Biochemist: We have a 66-residue minibinder against the flagellar protein FlgN from Methylococcaceae.

Target: MAEHAIGETFRQMLQGLGALEQALTAESEALAAALSDPEAIALATQRKQALVMEINGLVQSVDRQLAEQGLATGRAGVESWLAGLPADHDLRNLWQAILDLGHRCKQMNEANGLQIGLLSRRTKDALKILLGGDSISDTYGPDGGGRIASSSRTFYTA

Starting design: MLNFDPDDSDDPRGLRQLIRELLENQRTLPEAIAAERRVKALIKIVFSNIPPEERAYLRRRLAAVR

Structure prediction before any mutation:
């Protein structure tokens, strides 16, 4: 009874993490095209967030089921629970697949985070060109005669 | 003990920790998206207000950082 409940939660966790991997892939692809379409990035991120919340609920469910059996929560609790099973249901392999896919999703999210940082830097540099250095007047240059920006000597302190 | 750092963290709580890390990395993304939207809007305004030859120069400068 409890074995079936936790095992079903594990299967749902693996399915959710697979969908999360797909959402992270979509986010990565949107970031690669990002300088032209911030709305595609926003959509991919919404999908990722929804999946993360779903998986979090499944994690909480496993935690409660372990606690009801007097076991520790977390990985140690899961491994104690697996060791107590009367037979091998392949649930050890299922749990290992969950951990591996979670690790892959973590690595993908870190890579996407670096791309978000790059996007942020490129955006700041573009803003500097558009507004910077006494601003757009840098575009005309001192010789161009259009060197008047609203903040032609913007204070750079504070 | 040392093998249970946040990357592998304690199981359902450890996956919760991982999930929190995923959510935190997404907190900067709305700001980046908003900033990129602002750049696109500013490009329209600036290009409308400068002569054609300066548009070509500005376009090249923007391309160099994007």
């Amino acid at each position: 009874m409890a074995e079936h409940a936790i095992g079903e939660t594990f299967r749902q966790m693996l399915q959710g993490l697979g969908a999360l991997e797909q959402a992270l892939t979509a986010e990565s692809e949107a970031l690669a095209a990002a300088l032209s379409d911030p709305e595609a990035i926003a959509l991919a991120t919404q999908r990722k967030q929804a999946l993360v919340m779903e998986i979090n609920g499944l994690v909480q469910s496993v935690d409660r089921q372990l606690a009801e059996q007097g076991l520790a929560t977390g990985r140690a609790g899961v491994e104690s629970w697996l060791a107590g099973l009367p037979a091998d249901h392949d649930l050890r392999n299922l749990w290992q697949a969950i951990l591996d896919l979670g690790h892959r999703c973590k690595q993908m999210n870190e890579a996407n985070g670096l791309q978000i940082g790059l996007l942020s830097r490129r955006t700041k540099d573009a803003l500097k060109i558009l507004l910077g250095g006494d601003s757009i007047s840098d575009t005309y240059g001192p010789d161009g005669g259009g060197r008047i920006a609203s903040s032609s000597r913007t204070f750079y302190t504070a | 003990m040392l093998n249970f750092d946040p990357d592998d963290s304690d199981d359902p709580r450890g996956l919760r920790q991982l999930i929190r890390e995923l959510l935190e990395n997404q907190r900067t993304l709305p700001e980046a998206i908003a900033a990129e939207r602002r750049v696109k809007a500013l490009i329209k305004i600036v290009f409308s207000n400068i002569p054609p030859e300066e548009r070509a120069y500005l376009r090249r400068r923007l391309a160099a950082v994007r």

How does it sit?

Structural biologist: All structures and outcomes here are computed, not measured. The binder's first helix lies along FlgN's helices, with Leu15, Ile19 and Leu22 against the target's Val59, Ile55 and Val52. Its far end and the second helix cover target Ala126, Ile129 and Leu130. Each mutant is compared with the parent, the best design so far.

Biochemist: Binder Leu58 grazes target Ile129 and Leu130, Val65 rests on Asp125, Ala126 and Ile129, and Arg66 on Leu35. Could L58F, V65P and R66K weaken the interaction?

Structural biologist: Yes, the prediction is far worse, with no reliable pose. Proline may disrupt the helix end, though any of the edits could be responsible.

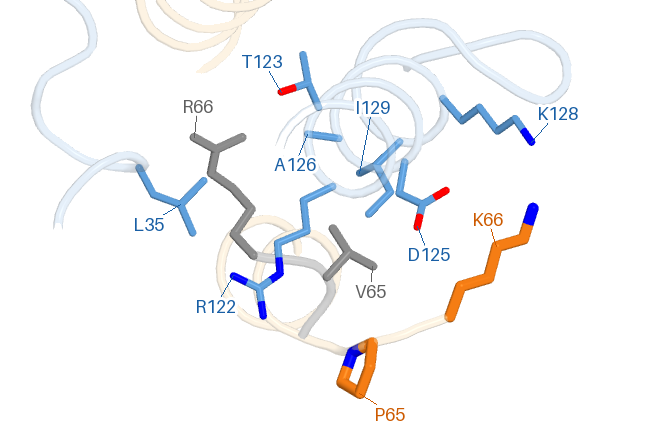
R66K and V65P laid onto the parent's pose near target Leu35, Ala126 and Ile129, with old side chains gray, new ones orange and target residues blue. Throughout, dashed lines are the polar contacts of just the one model drawn; some don't hold up in repeat predictions, and the text doesn't count them.

Biochemist: The binder's loop residue Arg13 has no stable contact. Does R13G hurt or help?

Structural biologist: It helps predicted binding greatly and becomes the parent. Gly13 only brushes target Trp95 and Leu99, but the pose shifts: binder Pro12, Leu15 and Leu22 gain packing on Trp95, Leu17 and Leu20. A smaller, more flexible residue may let the binder settle closer.

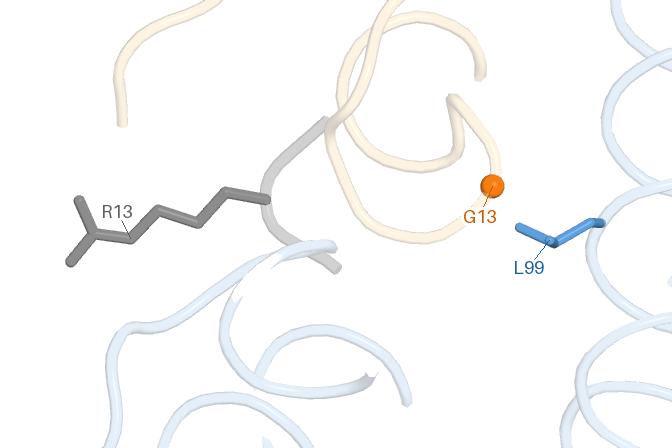
R13G near target Leu99, with the old binder laid onto the new pose.

Biochemist: Binder Asn25 hydrogen-bonds to target Asn109 and touches Ile116, Tyr57 skims Arg147, and Leu62 covers Ala126, Ile129 and Leu130. Would N25G, Y57M and L62E be preferred?

Structural biologist: No, the parent should bind far better, and the mutant has no dependable pose. Lost hydrogen bonds and a charge on a hydrophobic patch are both plausible causes.

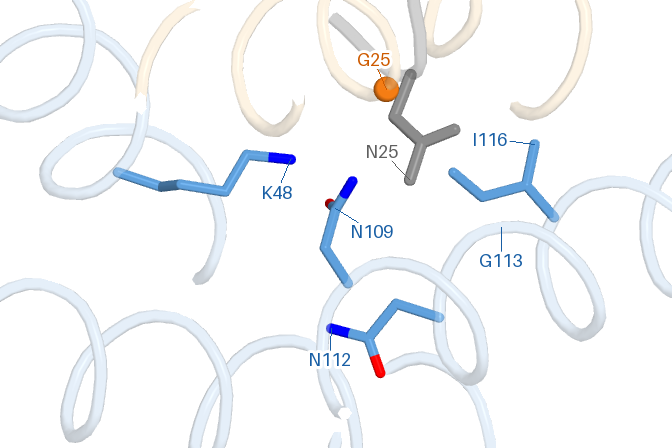
N25G laid onto the parent's pose near target Asn109 and Ile116.

Biochemist: In the first helix, Ile33 contacts target Pro38, Ile41 and Ala42. Which way does I33V move binding?

Structural biologist: Downward, in the prediction. Valine keeps Pro38 and Ile41 but loses Ala42, presumably because it is a carbon short.

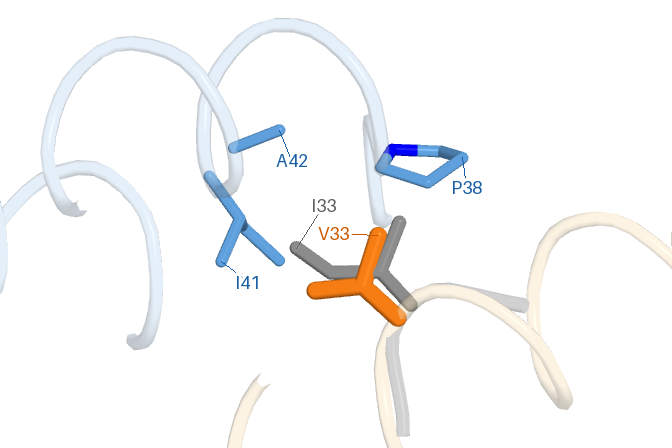
I33V beside target Pro38, Ile41 and Ala42.

Biochemist: Binder Arg16 lies on target Val59 and forms a salt bridge with Asp63. Could R16Q weaken binding?

Structural biologist: Yes, it likely weakens it greatly. Neutral glutamine loses the bridge and hardly reaches Val59, while binder Pro12 and Asn25 also lose contacts. In this parent, the bridge may steady the pose.

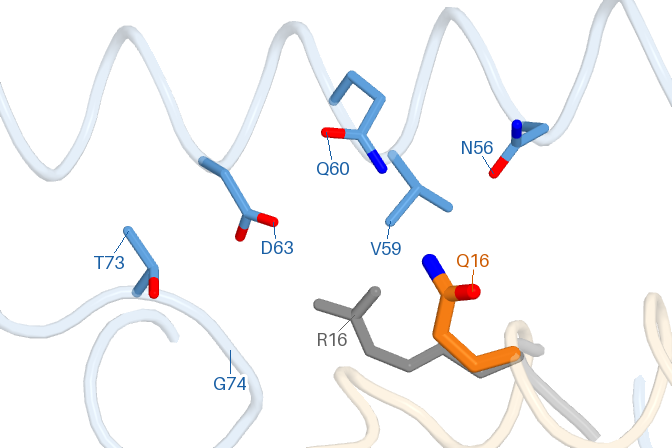
R16Q near target Val59 and Asp63.

Biochemist: Binder Thr28 grazes target Ile116, Glu36 hydrogen-bonds to Ser36 and Thr123, and Asn49 has no lasting contact. Do T28R, E36R and N49Q hurt or help?

Structural biologist: They are predicted to help, and all carry forward. Arg28 lies on target Ile116 and hydrogen-bonds to Gly113's backbone. Arg36 bonds to Ser36's backbone and Thr123 and reaches Leu119, while Gln49 stays free. Arginine can pack with its stem and bond with its tip, which may explain the joint gain.

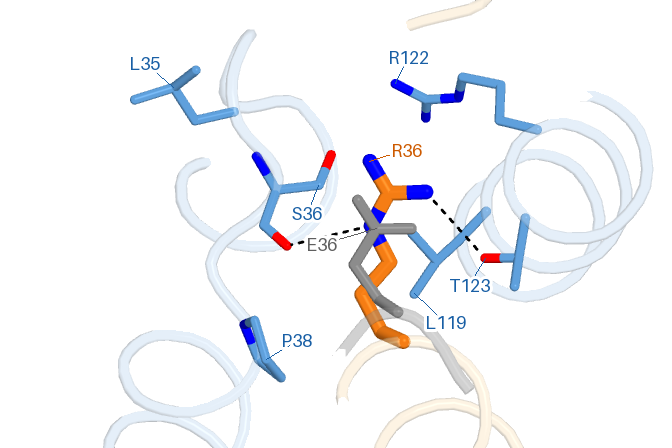
E36R among target Ser36, Pro38, Leu119 and Thr123.

Biochemist: In this parent, Asp7 and Arg16 have no steady partners, while Lys40 pairs with target Asp37 and touches Pro38. Would D7L, R16Y and K40R be preferred?

Structural biologist: No, neither design is expected to bind better, so the parent stays. Leu7 remains free, Tyr16 meets target Val59 and Asp63, and Arg40 trades the salt bridge for a hydrogen bond to Leu35's backbone. Gains and losses may cancel.

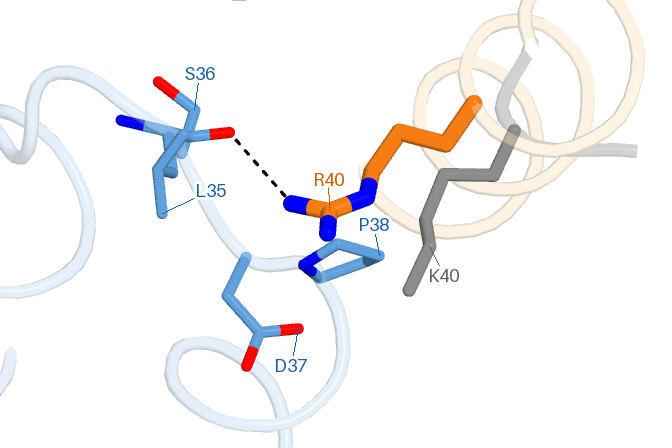
K40R near target Leu35, Asp37 and Pro38.

Biochemist: Binder Glu21 forms a salt bridge with target Lys106 and a backbone hydrogen bond to Asn109, close to the like-charged Glu110. Which direction for E21D?

Structural biologist: No predicted change. Aspartate packs less on Lys106 but keeps both bonds, so length seems to matter little.

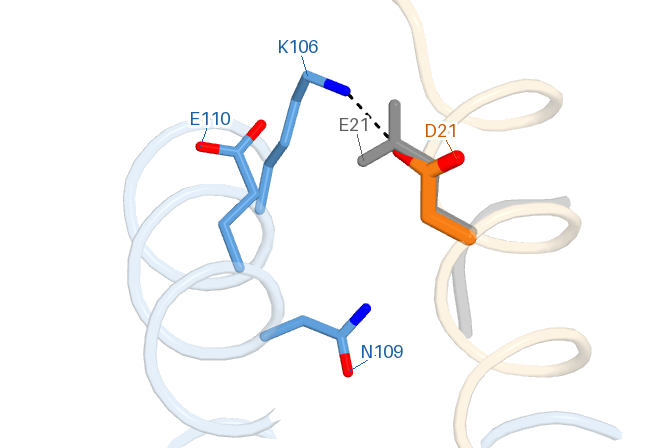
E21D beside target Lys106, Asn109 and Glu110.

Biochemist: Binder Leu23 contacts target Val52, Leu29 contacts Thr45 and Ile116, and Leu62 sits on Ala126, Ile129 and Leu130. Could L23M, L29Y and L62F weaken the interaction?

Structural biologist: Yes, they likely do. All keep their partners, and Tyr29 adds target Ile41 and a hydrogen bond to Glu27. But binder Leu22, Asn25 and Leu42 lose packing, so the added bulk may displace them.

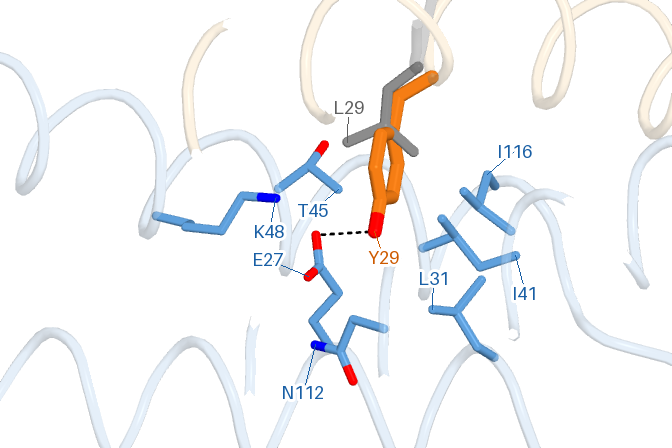
L29Y among target Glu27, Ile41, Thr45 and Ile116.

Biochemist: Does R16Q hurt or help in the current parent, where Arg16 lacks a stable contact?

Structural biologist: Neither, by the prediction. Gln16 rests on target Val59. This time there is no steady salt bridge to lose, which probably explains the difference.

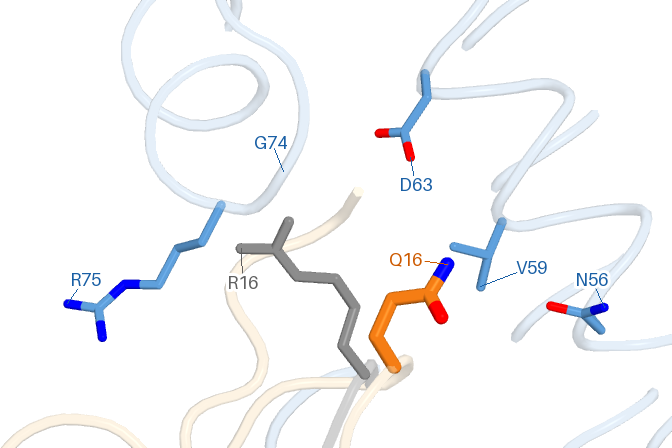
R16Q in the current parent, near target Val59 and Asp63.

Biochemist: Binder Glu21 and Lys40 pair with target Lys106 and Asp37, and Leu58 skims Ile129 and Leu130. Would E21D, K40R and L58I be preferred?

Structural biologist: No, modelled binding is about equal. Both salt bridges survive and Ile58 meets target Phe155, as seems reasonable for conservative edits.

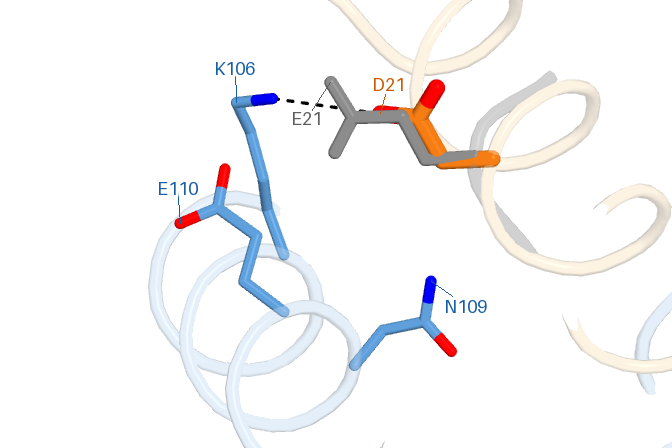
E21D near target Lys106, Asn109 and Glu110.

Biochemist: Binder Ile33 contacts target Ile41 and Ala42, Lys40 pairs with Asp37, and terminal Arg66 touches Ala34. Which direction for I33V, K40N and R66L?

Structural biologist: Upward: predicted binding improves, and this becomes the parent. Val33 touches target Pro38 and Ile41, Asn40 gives up the bridge, and Leu66 lies on Arg122 and Ala126. Binder Leu29 and Ala32 also gain packing. Leucine may extend the hydrophobic contact, and I33V alone was unfavorable earlier, but no edit can be credited separately.

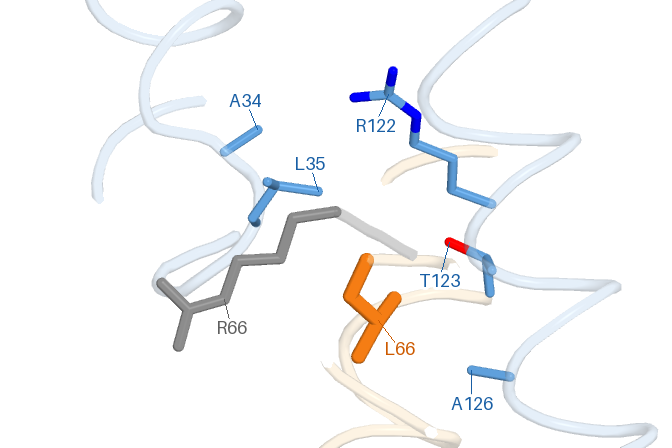
R66L near target Ala34, Arg122 and Ala126.

Biochemist: Binder Arg28 holds target Gly113 and Ile116, Arg36 holds Leu35, Pro38, Leu119 and Thr123, and Leu66 covers Arg122 and Ala126. Could R28T, R36E and L66R weaken binding?

Structural biologist: Yes, a large loss is predicted. Thr28 and Arg66 make only glancing contacts, and Glu36 bonds to target Ser36 and Thr123 but misses Leu119. These starting residues seem to pack less well as a set.

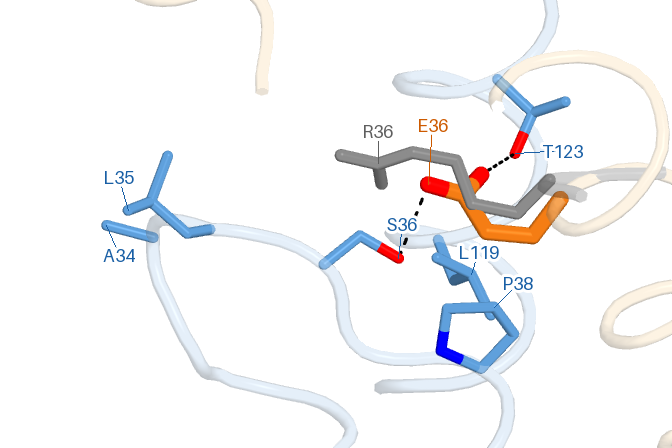
R36E among target Leu35, Ser36, Leu119 and Thr123.

Biochemist: Take those same arginines, plus binder Glu54, which pairs with target Arg153. Do R28L, R36Q and E54W hurt or help?

Structural biologist: They are expected to hurt. Leu28 hardly reaches target Ile116, Gln36 keeps Pro38 and Thr123 but loses Leu119, and Trp54 lies on Gly141 and Pro142. Losing the salt bridge and both hydrogen bonds to the target's backbone could account for it.

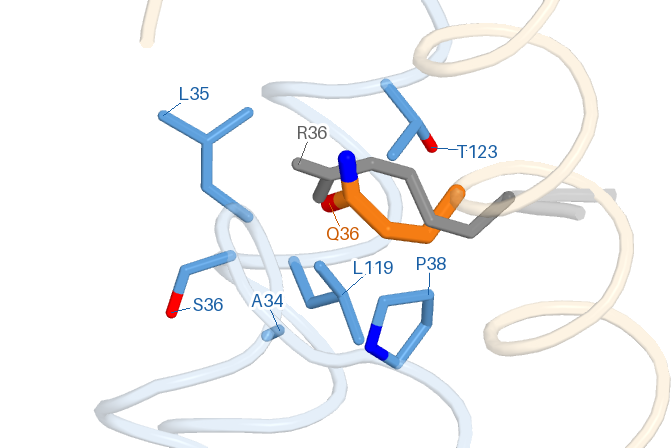
R36Q near target Ala34, Pro38, Leu119 and Thr123.

Biochemist: Binder Leu42 and Ile43 cover target Leu130, with Leu42 also on Tyr156, while Arg61 touches Ile129 and pairs with Asp134. Would L42P, I43N and R61K be preferred?

Structural biologist: No, the parent is predicted to bind far better. Pro42 still packs, but Asn43 loses contact, Lys61 loses the bridge, and binder Val46 leaves Leu130 and Tyr156. A mid-helix proline and a polar neighbour probably unsettle this hydrophobic cluster.

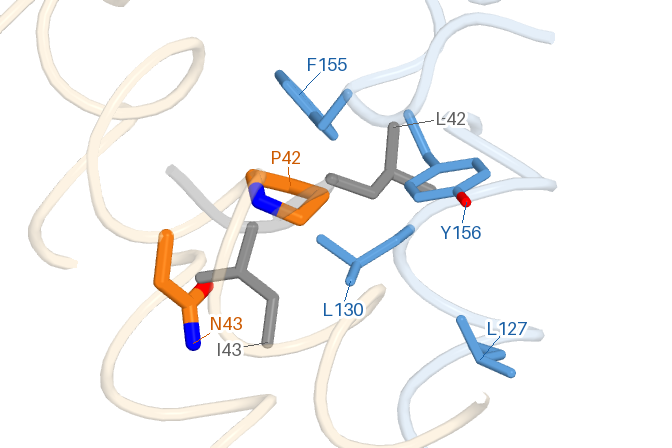
L42P and I43N near target Leu127, Leu130, Phe155 and Tyr156.

Biochemist: Binder Asp10 and Gly14 have no steady partners, and Ala35 grazes target Thr123. Which direction for D10L, G14S and A35E?

Structural biologist: No clear change is computed. Leu10 reaches target Leu99, Ser14 stays free, and Glu35 still only grazes Thr123. These positions appear peripheral.

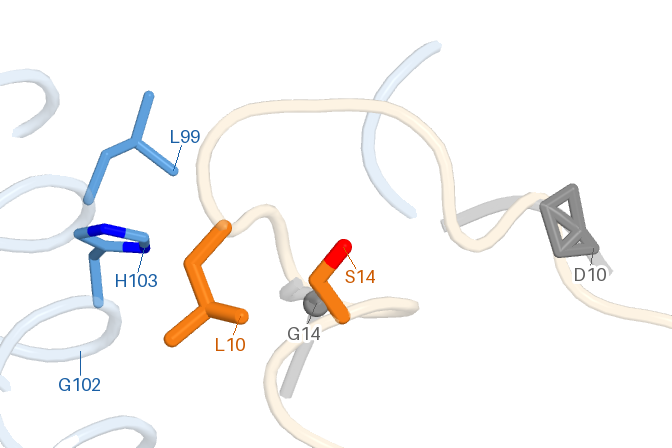
D10L and G14S near target Leu99, Gly102 and His103, with the old binder laid onto the new pose.

Biochemist: Binder Leu15 contacts target Leu17 and Val59, Glu21 pairs with Lys106, and Val46 touches Leu130, Phe155 and Tyr156. Could L15I, E21Y and V46Y weaken the interaction?

Structural biologist: Yes, that is likely. Ile15 swaps target Leu17 for Ile98, Tyr21 loses the salt bridge, and Tyr46 loses Tyr156. Binder Tyr57 and Leu58 also leave Phe155, perhaps crowded out by Tyr46.

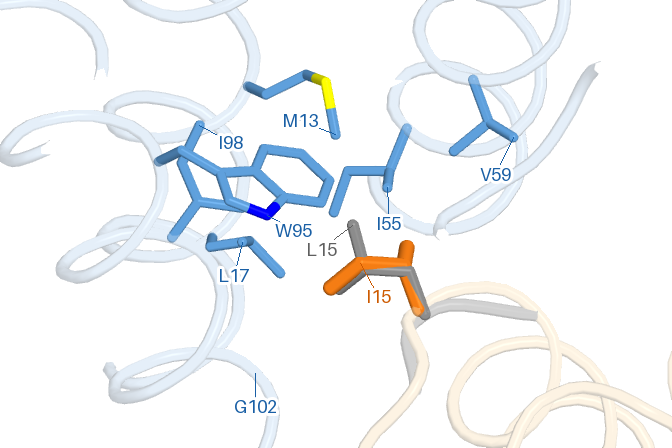
L15I among target Leu17, Val59 and Ile98.

Biochemist: Which design is best overall?

Structural biologist: The one carrying R13G, T28R, I33V, E36R, K40N, N49Q and R66L. It has a confidently modelled interface and far better predicted binding than the start.

Final design: MLNFDPDDSDDPGGLRQLIRELLENQRRLPEAVAARRRVNALIKIVFSQIPPEERAYLRRRLAAVL

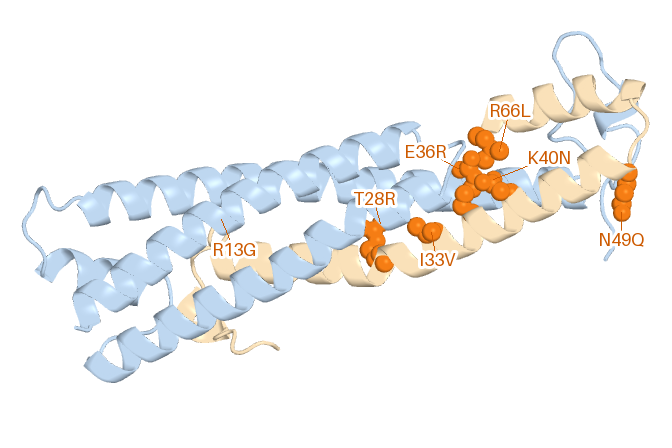
The final complex, with the target pale blue, the binder pale orange and side chains that differ from the start as orange spheres.

Biochemist: What does this target want from a binder?

Structural biologist: The predictions favor aliphatic side chains at binder positions 15, 18, 19, 22, 23 and 29, along FlgN's helices. They favor more at 42, 43, 46, 62, 65 and 66, around target Ala126, Ile129, Leu130 and Tyr156. Glycine at 13 gives the one gain traceable to a single edit.

Among polar residues, they favor Asn25 against target Asn109, arginines at 28 and 36 that reach the target's backbone, and either acid at 21 facing Lys106. Binder Glu54 and Arg61 supply salt bridges worth keeping. So does Arg16, which matters when it pairs with target Asp63, as it does in the final design.

They argue against helix prolines, polar or charged residues on the Leu130 patch, and aromatics replacing well-packed aliphatic side chains, though those warnings all come from combined edits.